Biochemist: The target is an antibiotic biosynthesis monooxygenase from an unclassified Amycolatopsis, or possibly one domain of it: MSDTDVAEGPLPVGIATSTGPVALVGQARILPGKEAEFERLVRSILPKIRQEDGNVHYTVNRSHEDASTYLIYEEWENGASVVKHVQQPFMAEYFGQVPGLVAPGADAPGWSSPL

The starting design is a 67-residue minibinder: SLFAYFESDDDDVIVFKIKAPKNREKILSIALEILKELPKNGKAKSVKVIIEDDDDEYELYVPNFNQ

Where do they meet?

Structural biologist: Along the edge of a target β-sheet. The binder's third strand pairs with the target strand around Ala23 and Val25, while its first helix lies across the sheet by target His57, Leu71, Tyr73 and Glu75. All structures and changes in binding here are computed, not measured. Each trial is compared with the reference, the best design so far.

Biochemist: What happens with binder arginine 24 to tyrosine?

Structural biologist: Predicted affinity decreases. In the binder's helix, Arg24 lies against target His57 and Tyr73 and forms a salt bridge with Glu75. The variant's placement is uncertain, but tyrosine cannot supply that positive charge, which probably matters.

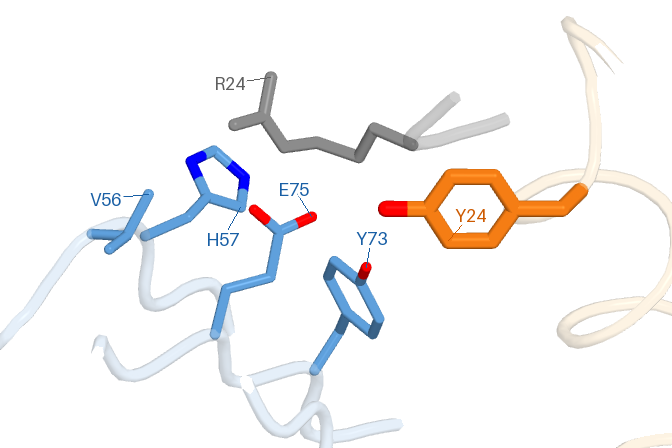
Arginine 24 to tyrosine, overlaid on the earlier pose near target His57, Tyr73 and Glu75, with the old side chain gray, the new one orange and target residues blue. Dashes in these pictures mark polar contacts in a single prediction; only those that persist from model to model count as bonds in the text.

Biochemist: And leucine 60 to tyrosine, in the pairing strand?

Structural biologist: That is predicted to be deleterious. Binder Leu60 rests on target Ala23. The mutant has no reliable pose, so I can only suggest that a large ring with a hydroxyl fits poorly there.

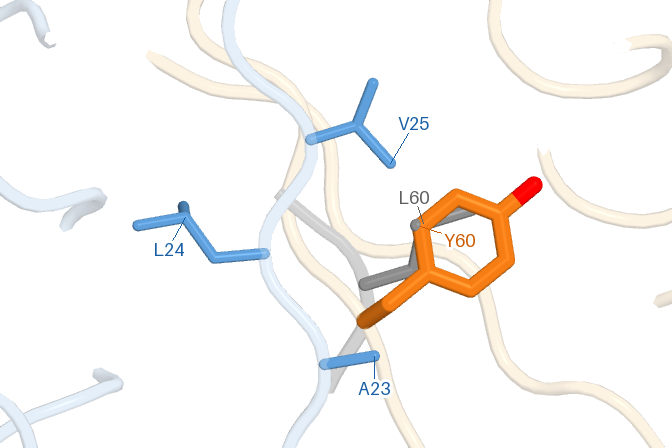
Leucine 60 to tyrosine, beside target Ala23, Leu24 and Val25.

Biochemist: Further along that strand, asparagine 64 to serine?

Structural biologist: It is predicted to be neutral, and the reference stays. Binder Asn64 has no stable contact with the target, so there may be little to lose, although the serine variant's position is uncertain.

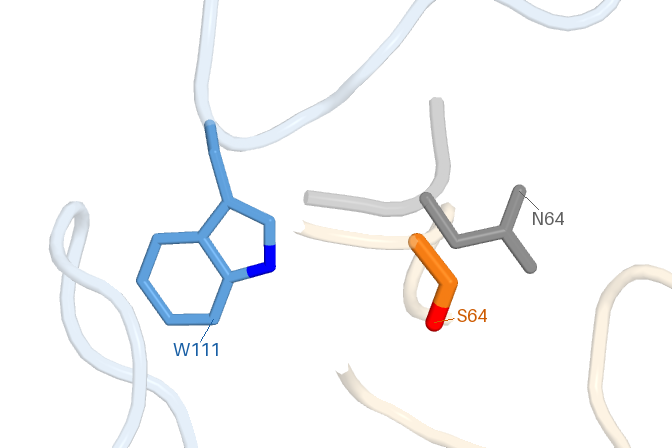
Asparagine 64 to serine, near target Trp111.

Biochemist: How does tyrosine 58 to glutamate fare?

Structural biologist: It gives a poorer predicted binder. Tyr58, early in the binder's pairing strand, sits against target Pro21. Aromatic faces suit proline rings, and a carboxylate is probably a poor substitute, though this variant cannot be placed with confidence.

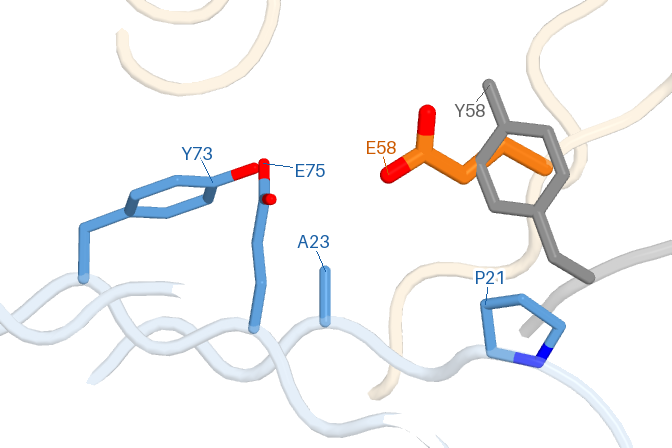
Tyrosine 58 to glutamate, with target Pro21, Ala23, Tyr73 and Glu75.

Biochemist: What about serine 46 to valine, in the second strand?

Structural biologist: Predicted affinity increases, and this becomes the reference. Binder Ser46 has no lasting target contact, whereas valine reaches target Pro12. The pose shifts, and binder Ala31 loses touch with target Val25. The new nonpolar contact may explain the gain, as may valine's preference for strands.

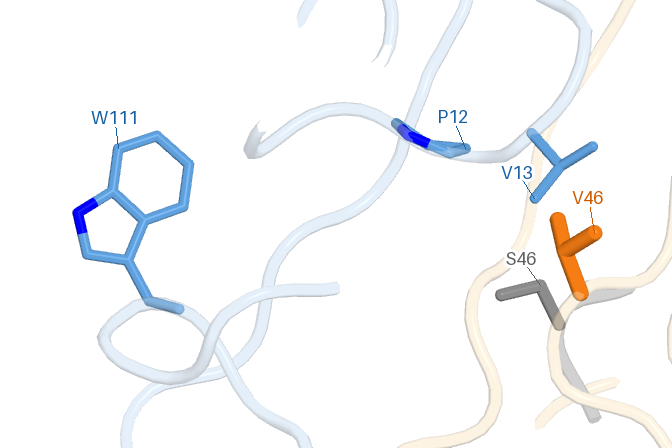
Serine 46 to valine, with target Pro12, Val13 and Trp111.

Biochemist: With Val46 in place, what does glycine 42 to proline do?

Structural biologist: It is a predicted gain, so it is carried forward too. Neither residue in this binder loop holds a contact with the target, but the pose adjusts and binder Ala31 meets target Val25 again. The effect looks indirect, perhaps through a stiffer loop.

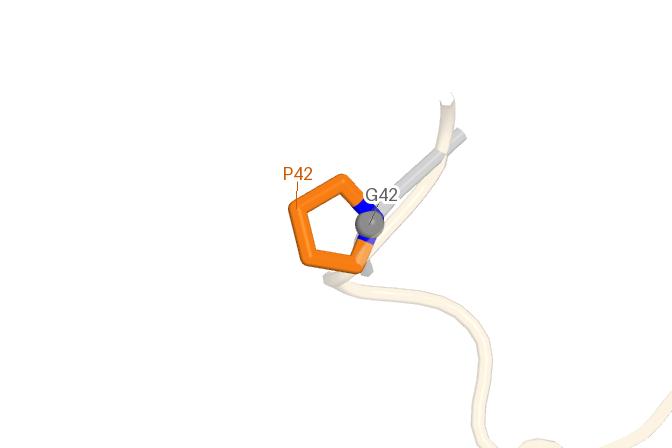
Glycine 42 to proline, with the old binder overlaid on the new pose and no target residue close enough to draw.

Biochemist: And phenylalanine 65 to proline?

Structural biologist: Predicted affinity decreases sharply. In the current reference, binder Phe65 lies just past the pairing strand, against target Gln27. Proline removes the aromatic ring and the backbone NH and restricts the chain. Any of these could matter, and no dependable pose emerges to distinguish them.

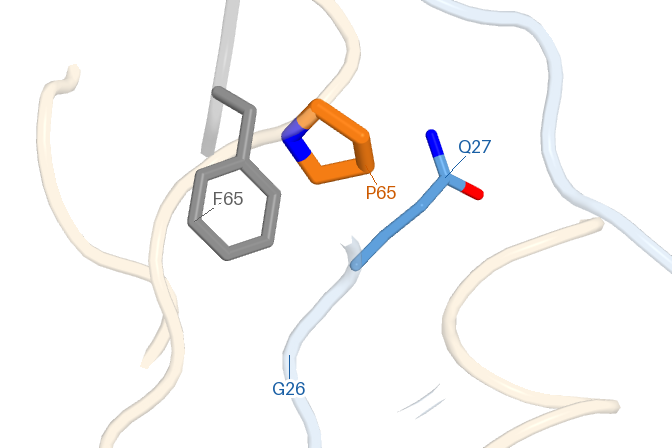
Phenylalanine 65 to proline, overlaid on the earlier pose by target Gly26 and Gln27.

Biochemist: Back in the helix, arginine 24 to phenylalanine?

Structural biologist: A large predicted loss. Phenylalanine might in principle lie against target His57 and Tyr73, as the arginine does, but it offers nothing to Glu75. Its actual placement is unresolved.

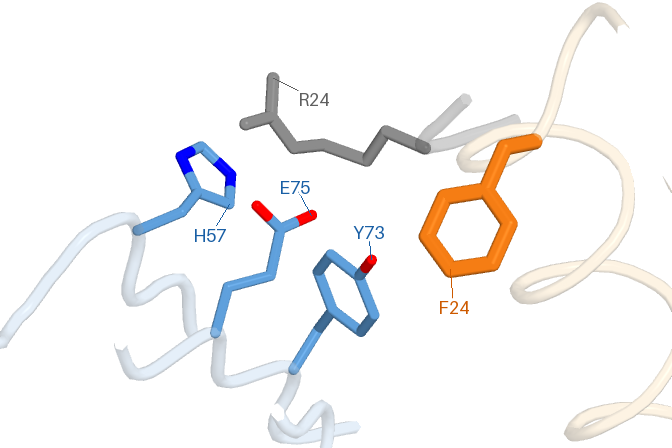
Arginine 24 to phenylalanine, overlaid on the earlier pose by target His57, Tyr73 and Glu75.

Biochemist: What of a polar side chain, arginine 24 to asparagine?

Structural biologist: That is expected to hurt badly, again with an uncertain pose. Asparagine can hydrogen-bond, but it is short and uncharged. Polarity alone seems unable to replace arginine's reach and its pairing with target Glu75.

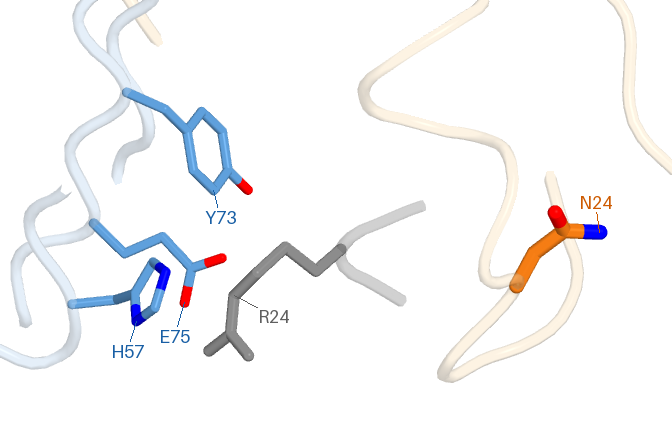
Arginine 24 to asparagine, overlaid on the earlier pose by target His57, Tyr73 and Glu75.

Biochemist: How about tyrosine 61 to lysine?

Structural biologist: It makes a far poorer predicted binder. Binder Tyr61 nestles among target Pro12, Gly14, Ile15 and Val22 and hydrogen-bonds to the Gly14 backbone, while its own backbone pairs with Ala23 and Val25. Lysine could keep that pairing, so I suspect the trouble is a flexible, charged chain in a largely nonpolar niche. The mutant's pose is too uncertain to confirm it.

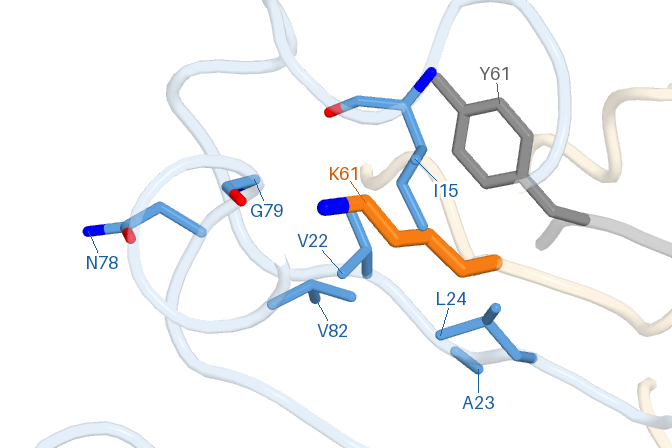
Tyrosine 61 to lysine, overlaid on the earlier pose near target Ile15, Val22, Ala23 and Leu24.

Biochemist: And isoleucine 27 to valine?

Structural biologist: Predicted affinity is essentially unchanged, so Ile27 stays. Either residue in the binder's helix touches target Tyr73, and in the variant binder Leu28 also contacts that ring. The extra carbon appears dispensable.

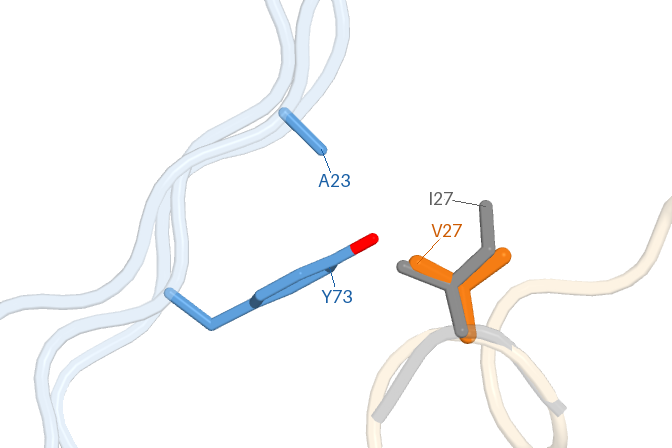
Isoleucine 27 to valine, with target Ala23 and Tyr73.

Biochemist: What does arginine 24 to lysine do?

Structural biologist: It is predicted to be deleterious. Lysine still touches target Tyr73, and binder Leu28 joins it there, but the His57 contact and the Glu75 salt bridge disappear. Charge alone is apparently insufficient. The results at this position all suggest a need for arginine's length and flat guanidinium group.

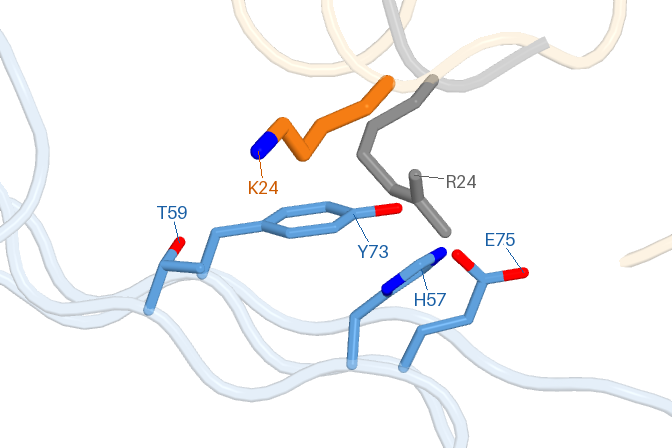
Arginine 24 to lysine, with target His57, Thr59, Tyr73 and Glu75.

Biochemist: Further down the helix, leucine 35 to glycine?

Structural biologist: That is expected to hurt. Binder Leu35 only grazes target Val25, Leu71 and Ala108, and glycine keeps no stable contact. Binder Phe65 picks up target Val25, but binder Tyr61 loses its hydrogen bond to target Gly14. Since glycine also tends to destabilize helices, the cost may lie partly in the binder's own fold.

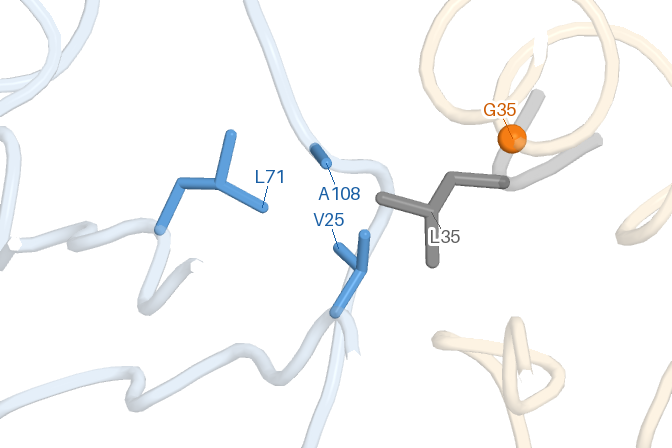
Leucine 35 to glycine, with target Val25, Leu71 and Ala108.

Biochemist: And leucine 32 to glutamine?

Structural biologist: It is predicted to be neutral and is not kept. Binder Leu32 lies against target Leu71 and Trp111, whereas glutamine merely brushes Leu71. New contacts, from binder Leu28 to target Tyr73 and binder Pro63 to target Leu24, may compensate.

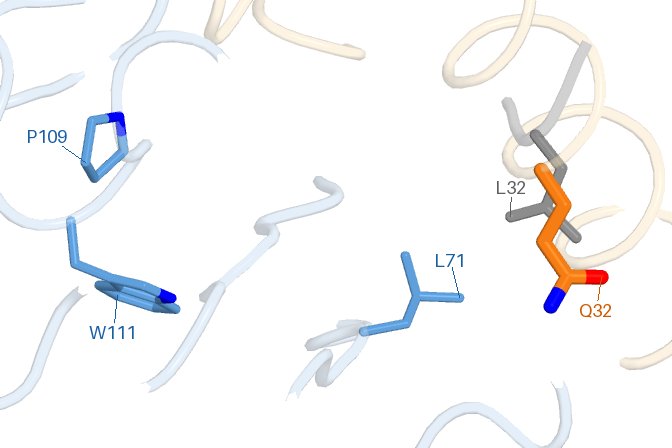
Leucine 32 to glutamine, with target Leu71, Pro109 and Trp111.

Biochemist: In the pairing strand, what comes of proline 63 to tyrosine?

Structural biologist: A large predicted gain, and the new reference. Binder Pro63 touches only target Pro12. Tyrosine keeps that contact, adds Leu24 and Gly26, and forms backbone hydrogen bonds with Val25 and Gln27. As the pose shifts, binder Phe65 pairs with target Gln27 and touches Ala28, while binder Tyr61 gives up target Gly14, hydrogen bond included, and gains Leu24. Proline has no backbone NH to donate, so replacing it probably lets the shared sheet extend, with the ring adding nonpolar surface.

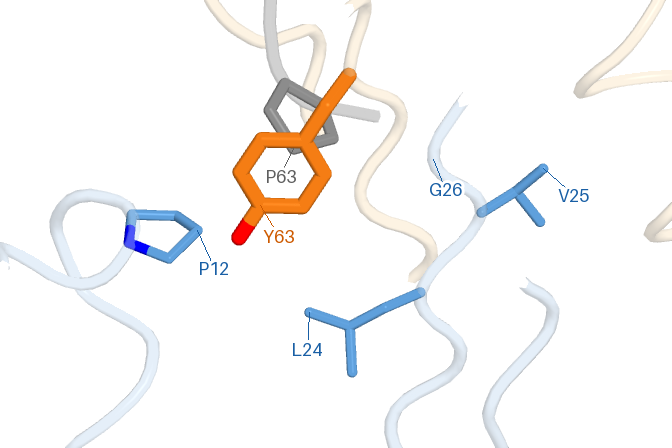
Proline 63 to tyrosine, with target Pro12, Leu24, Val25 and Gly26.

Biochemist: On that background, leucine 28 to isoleucine?

Structural biologist: There is no real predicted change, so Leu28 remains. Both isomers in the binder's helix contact target Tyr73, suggesting that the branching matters little. The pose moves and binder Phe65 reaches target Ile72, without evident benefit.

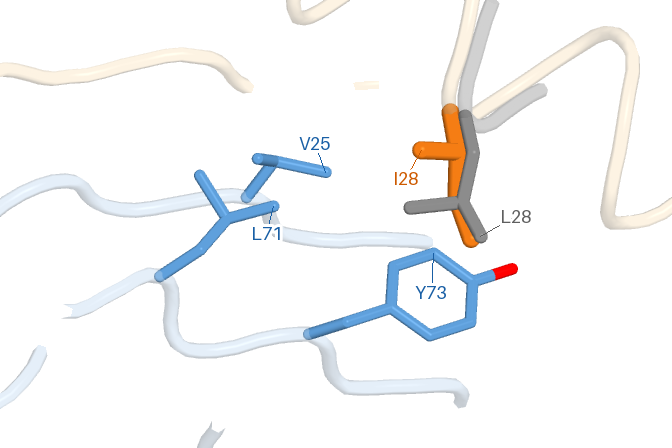
Leucine 28 to isoleucine, with target Val25, Leu71 and Tyr73.

Biochemist: What about aspartate 10 to alanine?

Structural biologist: Predicted affinity holds level, and the reference stands. The pose shifts, but neither residue in this binder loop engages the target, which may be why the charge makes little difference.

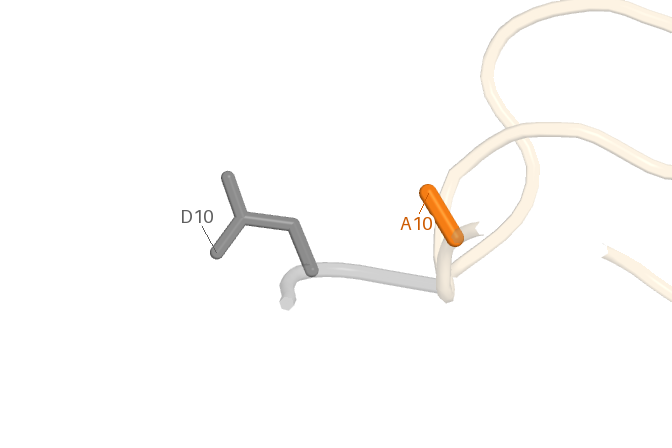
Aspartate 10 to alanine, with the old binder overlaid on the new pose and no target residue close enough to draw.

Biochemist: And tyrosine 63 to phenylalanine?

Structural biologist: That mutation is predicted to be neutral, so tyrosine stays. Phenylalanine keeps target Leu24 and Gly26 and the backbone bonds to Val25 and Gln27. It loses Pro12, and in the shifted pose binder Val13 parts from target Val13. The hydroxyl thus seems unnecessary, though this comparison cannot separate the ring's contribution from the backbone's.

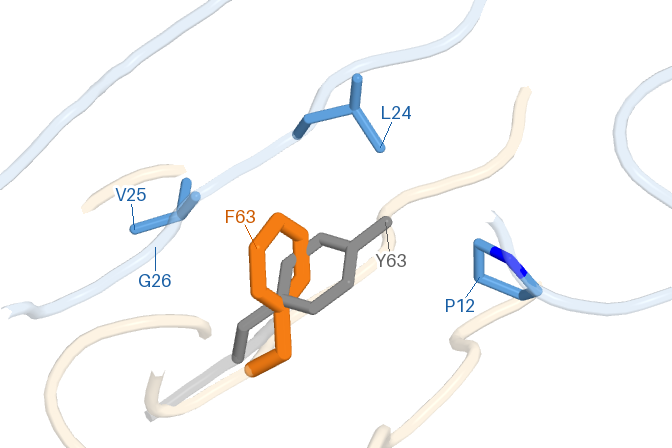
Tyrosine 63 to phenylalanine, with target Pro12, Leu24, Val25 and Gly26.

Biochemist: How does phenylalanine 65 to lysine turn out?

Structural biologist: It is a predicted loss. Like phenylalanine, lysine contacts target Gly26 and Ala28 and pairs with the Gln27 backbone, and it adds Ile72 and a salt bridge to Glu74. However, the pose shifts and binder Tyr61 loses target Leu24. The contacts do not fully explain the result. Since proline also fares poorly here, the aromatic ring may be worth more than an exposed salt bridge.

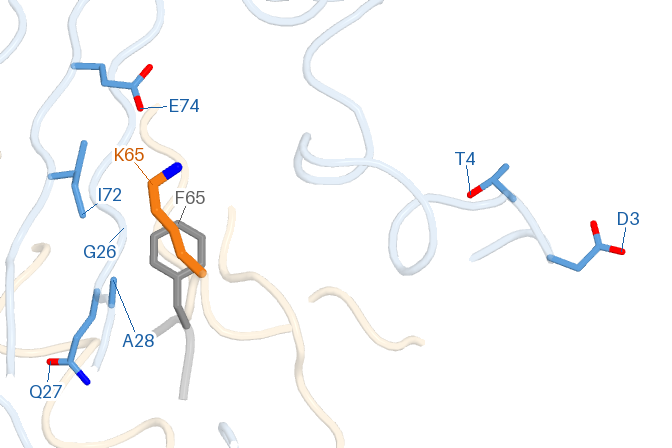
Phenylalanine 65 to lysine, with target Gly26, Gln27, Ala28, Ile72 and Glu74.

Biochemist: Which design is best overall?

Structural biologist: The one combining glycine 42 to proline, serine 46 to valine and proline 63 to tyrosine. It is a far better predicted binder than the start, with a confidently modelled interface.

Its sequence is: SLFAYFESDDDDVIVFKIKAPKNREKILSIALEILKELPKNPKAKVVKVIIEDDDDEYELYVYNFNQ

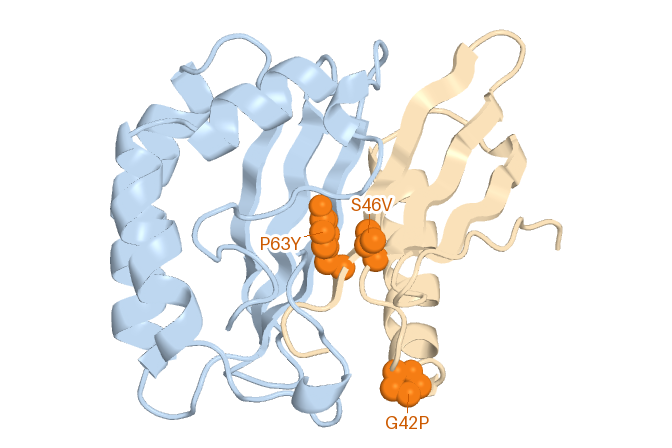
The final complex, with the target pale blue, the binder pale orange and side chains that differ from the start as orange spheres.

Biochemist: So what does this target want from a binder?

Structural biologist: The predictions favor a long strand pairing with the target's backbone from Pro21 to Gln27, through binder Glu59, Tyr61, Tyr63 and Phe65. Binder Asn66 continues along target Arg29, Ala103 and Gly105, though its contribution is untested. Aromatic side chains suit binder position 58 against target Pro21, position 61 among Pro12, Ile15, Val22 and Leu24, position 63 over Leu24 and Gly26, and position 65 by Gly26 and Ala28. At binder position 60, facing target Ala23, leucine is preferred to tyrosine.

In the helix, they favor binder Arg24 to bridge to target Glu75 and cover His57 and Tyr73, with aliphatic residues at 27 and 28 against Tyr73. Position 32 tolerates glutamine. Binder Pro42 and Val46 are each predicted to help, although neither has a steady target contact in the final model. The predictions argue against replacing Arg24, even with lysine, and against glycine at 35, the charged residues tried at 58, 61 and 65, and proline at 63 or 65, where the binder's backbone pairs with the target's.